Side-chain replacements in a minibinder against a thioredoxin domain-containing protein

Target sequence: MANTPSNMLPLGTKAPAFDLMDTVSGKILSLSSLKGEKGTVIMFICNHCPFVIHINPEISKMAKTYQEVGISFVAISSNDVVNYPQDAPHLMKQTAITEGYIFPYLYDESQEVAISYEAACTPDIYLFDDNLNLFYRGQLDDSRPGNGLPVTGKDLRSAIEALIHGKEANTIQKPSIGCNIKWFKK

Starting binder, 93 residues: GAERERRLFERLKAGLRADFERQLAALRAAEDPDEDAIERLEDAYEEARGLFAIAEEGSPVPPVFLDRVAQLLRGYGPLFDLIEEARRQVRRQ

The two are predicted to dock like this:
């Protein structure tokens, strides 16, 4: 269902571990191998969701900026590819090339990682500090397909800047809005 | 031109809504309604609307967005036919 809000995992939650296939490199990558020196952005996305398509240029631009200063970016797709074949791993690789992702695009086939993060939608966005404690989760910014607002990354950029400069997390964080994650039944 | 593509978009949006309402009514009228099929139909409709909103902001509609919408809607018969007609009309320029 479109317009699904994120679940707003409690701040301070330790990042759930994972070992997932990176569709770009073909390698199994772990959270511990991917964490950044100063912080780690985890994004639940998919290929077909208009909310993700809307923000793709900005998340690629942010990764270019912030990976230079110790914030790693990681994308994960957890959708049911039987009912949504447009989200299949070989098409994830094509999307990463087309959209200029300079970060891994991991395939969560079992959906167990999405469940452990309490992820609900695409995009669902998390920023963890250098100890892998949740510092921010919520929207990229206020922009939505069709609402006339430009994509700026304002909310996530502000959280990253606060983290890098040792400032406290903002206590006012807005849920992300997106397409529901396409769960297998049962 | 731009006027022709705007008229095409308006027809697509109207047709998409009408087709969604017909298919939804049929699924709900079944003796034992398939709730998973209803959910998938509702998801596909809302996601197609999102793609049209993106395309309207970038007018005229580029063929790449119509291809993406067609891929999304491939399993939903009449919705897919409407998208295919739109792609043919864009190509007649």
């Amino acid at each position: 269902m479109a317009n699904t809000p994120s679940n707003m995992l409690p701040l301070g939650t330790k990042a759930p571990a994972f070992d997932l296939m990176d569709t770009v490199s073909g390698k199994i990558l772990s959270l511990s191998s991917l964490k950044g020196e100063k912080g780690t952005v985890i994004m639940f996305i998919c290929n077909h969701c208009p909310f993700v398509i809307h923000i793709n240029p900005e998340i690629s631009k942010m990764a270019k900026t912030y990976q230079e200063v110790g914030i790693s970016f990681v994308a994960i797709s957890s959708n049911d590819v039987v009912n949504y074949p447009q989200d299949a791993p070989h098409l994830m690789k094509q999307t990463a090339i087309t959209e200029g992702y300079i970060f891994p695009y991991l395939y969560d086939e079992s959906q167990e990682v999405a469940i452990s993060y309490e992820a609900a939608c695409t995009p669902d966005i998390y920023l963890f500090d250098d100890n892998l404690n949740l510092f921010y989760r919520g929207q990229l910014d206020d922009s939505r397909p069709g609402n006339g607002l430009p994509v700026t990354g304002k909310d996530l950029r502000s959280a990253i800047e606060a983290l890098i400069h040792g400032k406290e997390a903002n206590t006012i964080q807005k849920p992300s809005i997106g397409c529901n994650i396409k769960w297998f039944k049962k | 031109g731009a006027e022709r593509e705007r008229r095409l978009f308006e027809r697509l949006k109207a047709g998409l809504r009408a087709d969604f309402e017909r298919q939804l009514a049929a699924l709900r009228a079944a003796e034992d309604p398939d709730e998973d099929a209803i959910e998938r139909l509702e998801d596909a409709y809302e996601e197609a609307r999102g793609l049209f909103a993106i395309a309207e902001e970038g007018s005229p509609v580029p063929p790449v967005f119509l291809d993406r919408v067609a891929q999304l809607l491939r399993g939903y018969g009449p919705l897919f036919d409407l998208i295919e007609e739109a792609r043919r009309q864009v190509r007649r320029q």

The starting binder meets the thioredoxin domain-containing protein mainly through binder helix 2. Its Ile54 lies against target Pro50, Ile53 and His54, which are helical, and the loop residue Pro145. Acidic binder residues pair with target Lys182 and Lys185, while binder Leu72, on helix 3, touches target His48. All structures and outcomes here are computational predictions, and no binding is measured. Each candidate is made from, and compared with, the best design so far, called the baseline.

(1) The candidate p.Ala44His/p.Ala53Ile/p.Gly75Asn outperforms the starting design in silico. On binder helix 2, His44 reaches target Tyr84, where alanine has no lasting contact, and Ile53 presents a larger hydrophobic side chain to target Pro145. Binder loop residue Asn75 only grazes target Pro85. Better packing against the target loops is a plausible cause, although no single replacement can be credited. All three are carried forward.

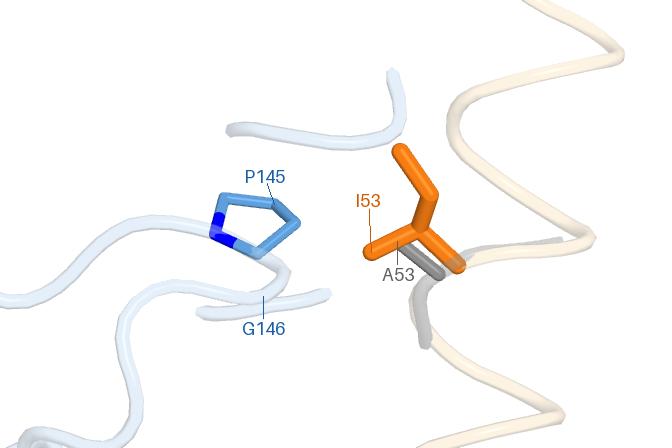
Binder p.Ala53Ile beside target Pro145 and Gly146, with the old side chain gray, the new one orange and target residues blue. Throughout, dashed lines are the polar contacts of just the one model drawn; the discussion ignores those that don't recur across predictions.

(2) With p.Leu12Ile/p.Ile53Ala/p.Ile54Leu, predicted binding is weaker. Binder position 12, on helix 1, has no stable target contact, and Leu54 keeps the partners of the isoleucine. Binder Ala53, however, leaves target Pro145 and only brushes Gly146. Either the smaller side chain at 53 or the altered branching at 54 could loosen the fit. The baseline stands.

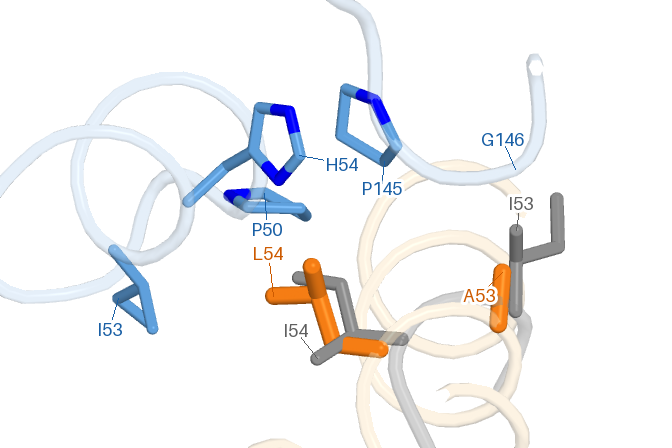
Binder p.Ile54Leu/p.Ile53Ala with target Pro50, Ile53, His54, Pro145 and Gly146.

(3) The replacements p.Ser59Asp/p.Arg74Glu improve the modelled interface. Both lie in binder loops, neither new side chain holds a target contact, and the marginal touch of Arg74 on target Leu91 disappears. Target His48 changes partners, hydrogen bonding and packing with binder Gln71 in place of Glu47. The benefit may come from this rearrangement or from the added negative charge. Both replacements enter the baseline.

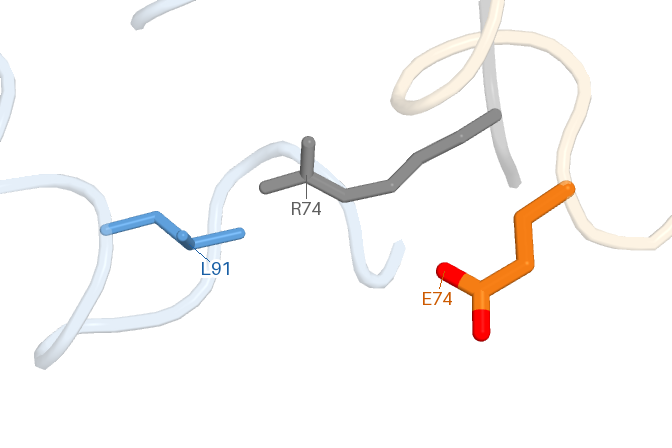
Binder p.Arg74Glu with target Leu91.

(4) The candidate p.Gly15Ala/p.Leu79Phe underperforms by a wide margin in silico. These positions, on binder helices 1 and 4, engage the target neither before nor after. Nevertheless, binder Arg68 loses its packing with target Ile53 and its salt bridge to target Glu99, and binder Gln71 loses its hydrogen bond to target His48. Added bulk within the binder may displace helix 3. Neither replacement is kept.

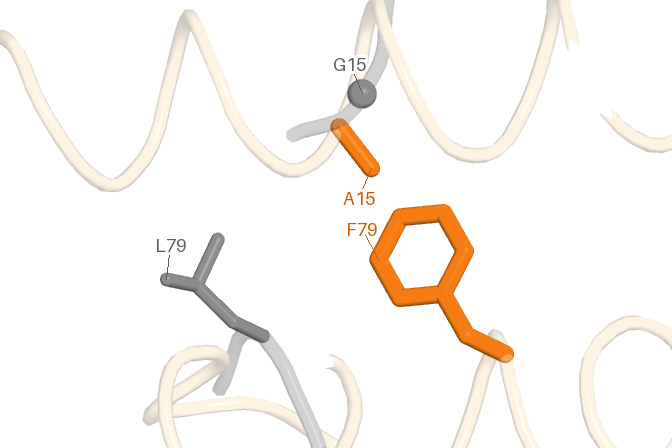
Binder p.Gly15Ala/p.Leu79Phe, with no target residue near enough to draw.

(5) For p.Asp36Tyr/p.His44Phe/p.Glu47Ile, all on helix 2, predicted binding is much weaker. Binder Tyr36 still rests against target Lys185, but Phe44 retains neither the histidine's packing with target Tyr84 nor its hydrogen bond to Gln86. Binder Ile47 touches target His48, giving up the glutamate's contacts with Pro50 and Cys179 and its salt bridge to Lys182. The loss of polar pairings probably contributes, and the baseline is unchanged.

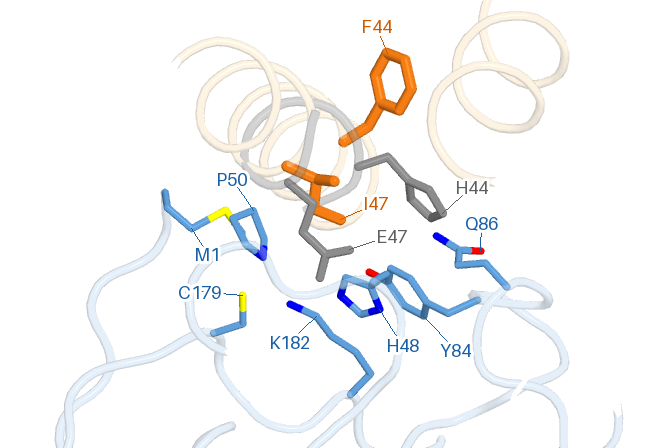
Binder p.Glu47Ile/p.His44Phe with target Met1, His48, Pro50, Tyr84, Gln86, Cys179 and Lys182.

(6) With p.Ile54Leu/p.Leu79Phe, the modelled interface deteriorates. Binder Leu54 again covers target Pro50, Ile53, His54 and Pro145, and binder Phe79 stays off the target. Elsewhere, binder Arg40 parts from target Tyr84, and binder His44 loses its hydrogen bond to target Gln86. Each replacement has appeared in an earlier unfavorable candidate, but their own contacts do not explain the decline. Both are discarded.

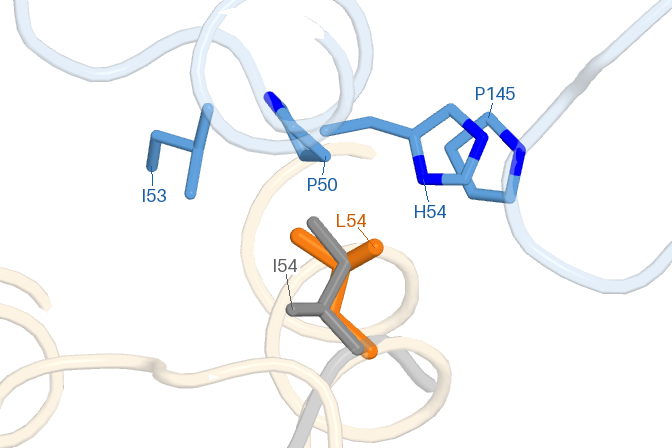
Binder p.Ile54Leu among target Pro50, Ile53, His54 and Pro145.

(7) The pair p.Ala55Tyr/p.Pro62Phe outperforms the baseline in silico. Neither binder position, on helices 2 and 3 respectively, has a persistent target partner before or after, so the contacts offer no explanation. Aromatic side chains might improve the binder's own packing, and removing a proline might favor the helix, but both ideas are conjecture. This candidate becomes the baseline.

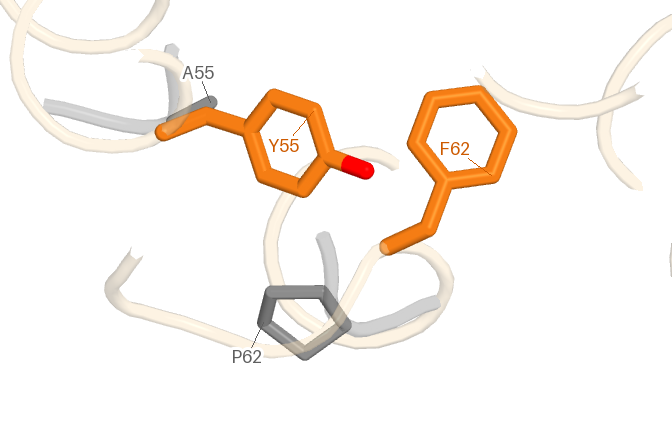
Binder p.Ala55Tyr/p.Pro62Phe, with no target residue within drawing range.

(8) On helix 3, p.Gln71Arg/p.Leu72Phe weakens predicted binding. Binder Gln71 hydrogen bonds to target His48 and lies against His48 and Leu91, whereas arginine merely skims target Gln86. Binder Phe72 keeps the leucine's partners, target His48 and Gln86, yet binder Asp43 loses its hold on target Tyr84. The larger side chains may change how helix 2 is seated. The baseline is retained.

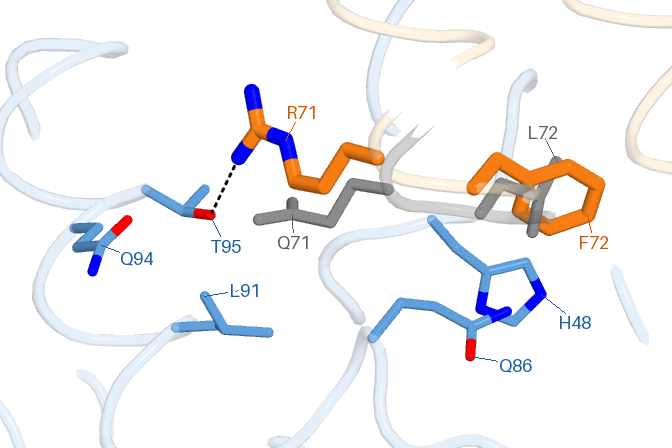
Binder p.Gln71Arg/p.Leu72Phe with target His48, Gln86, Leu91, Gln94 and Thr95.

(9) The candidate p.His44Ser/p.Leu72Tyr underperforms in silico. Binder Ser44 scarcely reaches target Tyr84 and lacks the hydrogen bond to Gln86, while binder Tyr72 keeps target His48 but not Gln86. Binder Arg40 and Asp43 also separate from target Tyr84. Reduced coverage of this target loop is the likely cost, and neither replacement is adopted.

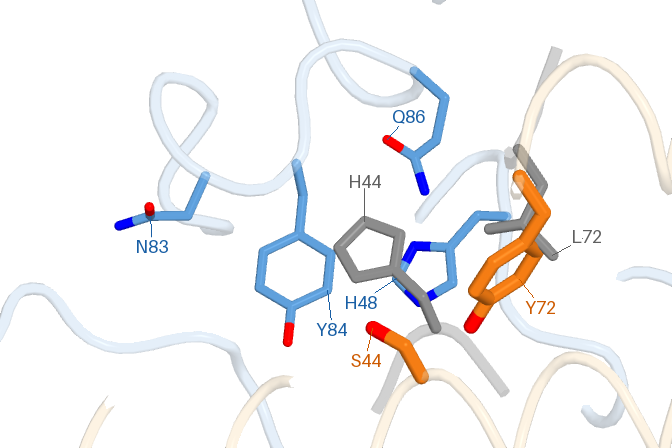
Binder p.Leu72Tyr/p.His44Ser with target His48, Asn83, Tyr84 and Gln86.

(10) With p.Glu39Trp/p.Ile53Tyr/p.Gln71Thr, the modelled interface deteriorates sharply. Binder Trp39 trades a salt bridge to target Lys185 for packing against Met1 and Asn180. Binder Tyr53 touches target Gly146 as well as Pro145, and binder Thr71 meets target Gln86 instead of His48 and Leu91. The added aromatic surface apparently fails to offset what is lost, which includes the packing of binder Arg40 and Asp43 against target Tyr84. The candidate is set aside.

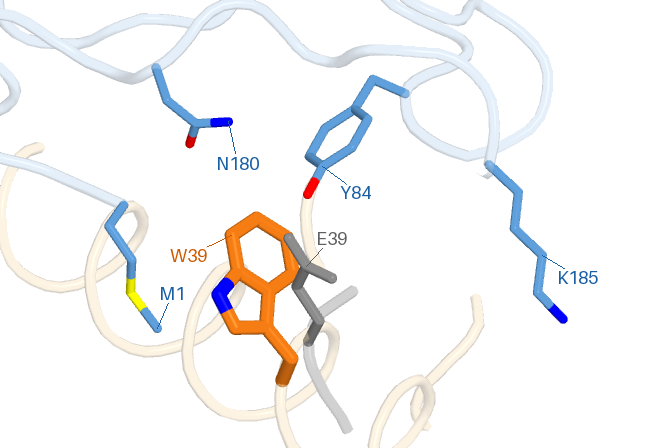
Binder p.Glu39Trp with target Met1, Tyr84, Asn180 and Lys185.

(11) The pair p.Asp36Gln/p.His44Trp gives much weaker predicted binding. Binder Gln36 stays against target Lys185, though without a complementary charge. Binder Trp44, like phenylalanine before it, finds no stable partner, leaving target Tyr84 and Gln86. An aromatic ring alone therefore seems insufficient here, and the compact, polar ring of histidine may fit better. The baseline stands.

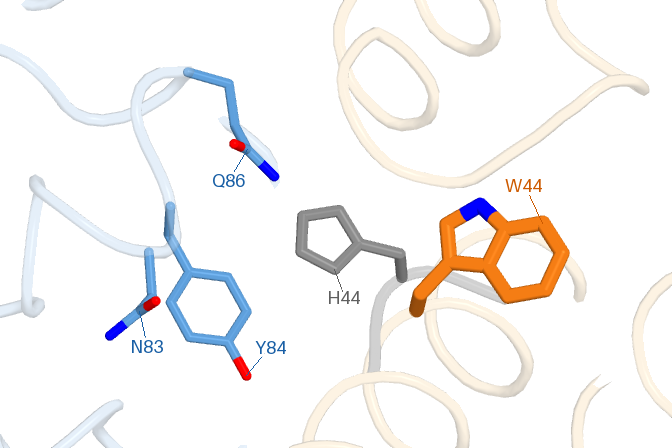
Binder p.His44Trp with target Asn83, Tyr84 and Gln86.

(12) The candidate p.Arg49Glu/p.Gln71Arg performs about level with the baseline in silico. On helix 2, binder Glu49 hydrogen bonds to the backbone of target Met1, which arginine only grazes, while binder Glu46 loses its own bond to that backbone. Binder Arg71 gives up target His48 and lightly touches Gln86 and Leu91. Unless the two effects cancel, Arg71 is tolerated, which would implicate Phe72 in candidate 8. Neither replacement is carried forward.

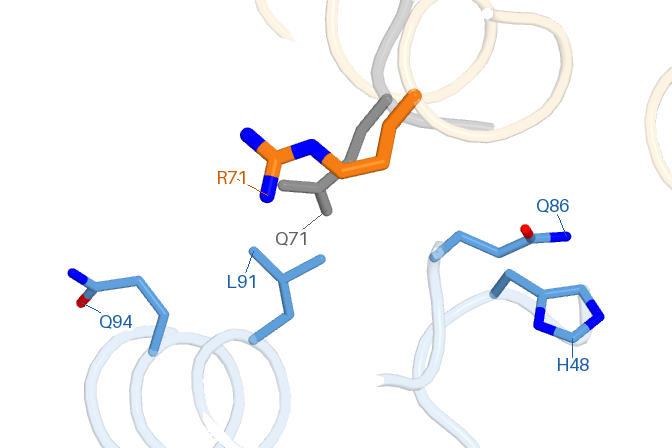
Binder p.Gln71Arg with target His48, Gln86, Leu91 and Gln94.

(13) With p.Gly50Glu/p.Ile53Ala, predicted binding is far weaker. Binder Gly50, on helix 2, just brushes target Met1 and Pro50, whereas glutamate lies against target Pro50, Phe51 and Pro145. Binder Ala53 still touches target Pro145. A charged side chain in this nonpolar space may shift the helix, consistent with binder Asp43 losing its packing with target Tyr84 and binder His44 its bond to target Gln86. The baseline is unchanged.

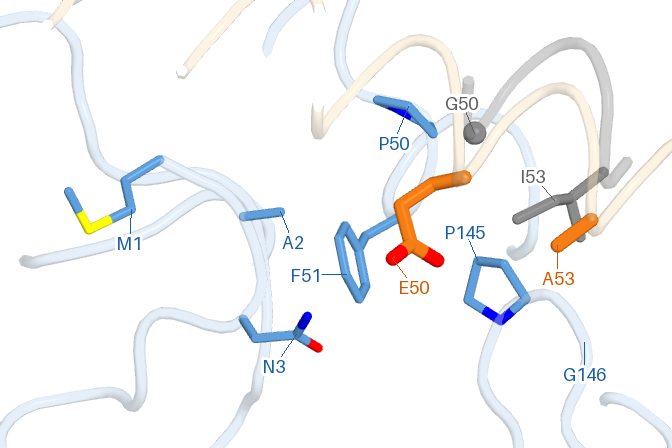
Binder p.Gly50Glu/p.Ile53Ala with target Met1, Ala2, Asn3, Pro50, Phe51, Pro145 and Gly146.

(14) The pair p.Glu5Arg/p.Val64Ser underperforms in silico. Neither position, on binder helices 1 and 3, has a lasting target contact in either form, and the interface contacts do not account for the result. Charge reversal or the loss of a hydrophobic side chain could affect the binder itself. Both replacements are dropped.

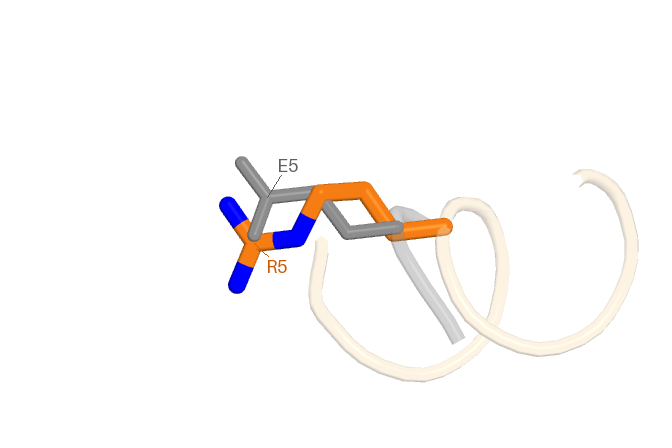
Binder p.Glu5Arg, with no target residue close enough to show.

(15) For p.Asp43Lys/p.Arg49Lys/p.Asn75Tyr, the modelled interface deteriorates severely. Binder Asp43 hydrogen bonds to target Tyr84 and sits against Tyr84 and Lys182, whereas lysine contacts target Asn180 instead. Binder positions 49 and 75 lose only faint contacts. Repulsion from target Lys182 plausibly moves helix 2, since binder Glu39 also loses target Lys185, and binder His44 loses target Tyr84 and Gln86. The baseline is retained.

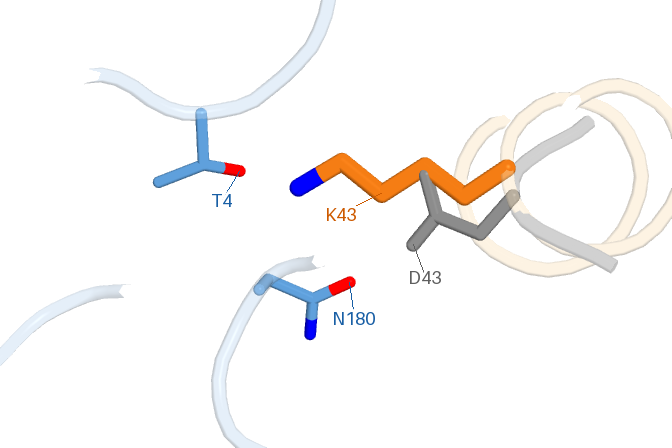
Binder p.Asp43Lys with target Thr4 and Asn180, the old binder superimposed on the new pose.

(16) The candidate p.Glu46Gln/p.Glu47Leu greatly underperforms in silico. Binder Gln46 loses the glutamate's packing and backbone hydrogen bond with target Met1. Binder Leu47 preserves contact with target Pro50 and Cys179 but cannot form the salt bridge to Lys182. Together with candidate 5, this suggests that nonpolar contact cannot replace the charge at binder position 47, although neither candidate isolates it. Nothing is carried forward.

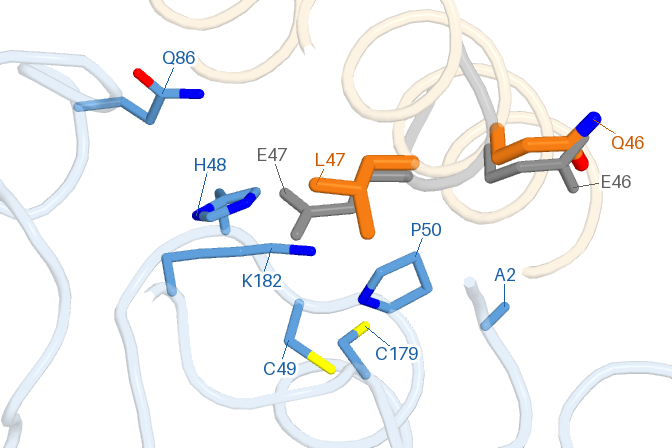
Binder p.Glu47Leu/p.Glu46Gln with target Ala2, His48, Cys49, Pro50, Gln86, Cys179 and Lys182.

(17) With p.Arg68Phe/p.Gln71Arg/p.Leu72Phe, all on helix 3, predicted binding is much weaker. Binder Phe68 stays against target Ile53 but forfeits the salt bridge to Glu99. Binder Arg71 only skims target Gln86 and Gln94, and binder Phe72 keeps target His48 while losing Gln86. This candidate differs from candidate 8 only at position 68, so the steeper decline points to a role for the arginine, probably through its charge. The baseline stands.

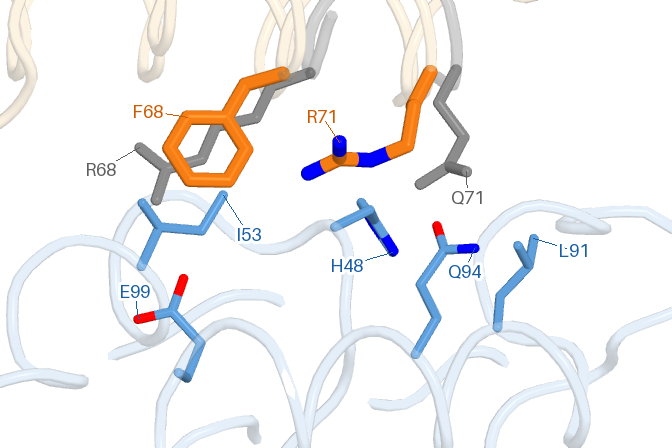
Binder p.Gln71Arg/p.Arg68Phe with target His48, Ile53, Leu91, Gln94 and Glu99.

The best design overall is candidate 7, which carries p.Ala44His/p.Ala53Ile/p.Ala55Tyr/p.Ser59Asp/p.Pro62Phe/p.Arg74Glu/p.Gly75Asn. It far outperforms the starting binder in silico, and its interface is predicted with confidence.

Final binder sequence: GAERERRLFERLKAGLRADFERQLAALRAAEDPDEDAIERLEDHYEEARGLFIIYEEGDPVFPVFLDRVAQLLENYGPLFDLIEEARRQVRRQ

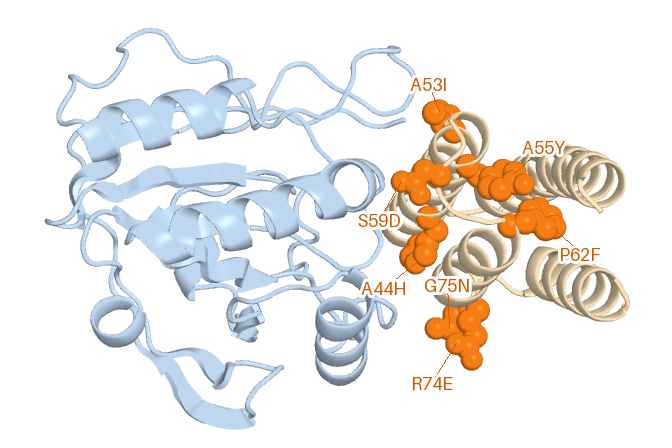
The whole final complex, with the target pale blue, the binder pale orange and side chains that differ from the start as orange spheres.

Against this target, the predictions favor an acidic stretch on binder helix 2. Binder Asp36 and Glu39 face target Lys185, binder Asp43 and Glu47 meet target Lys182, and binder Glu46 bonds to the backbone of target Met1. Histidine is the preferred residue among those tried at binder position 44, where it spans target Tyr84 and Gln86. Further along the helix, the favored surface is nonpolar: glycine at binder position 50 leaves room for the target, and isoleucines at 53 and 54 together cover target Pro50, Ile53, His54 and Pro145. On helix 3, the predictions favor a positive Arg68 opposite target Glu99 and an aliphatic Leu72 against target His48 and Gln86, while binder Gln71 appears more replaceable.

The predictions disfavor candidates that remove or reverse the helix 2 negative charges, put glutamate at binder position 50, or introduce phenylalanine, tyrosine or tryptophan at the contacting positions tested. Positions outside the interface also matter in both directions, with Asp59/Glu74 and Tyr55/Phe62 favored and both candidates containing Phe79 disfavored. Because the replacements come in groups, most of these single-position preferences remain inferences.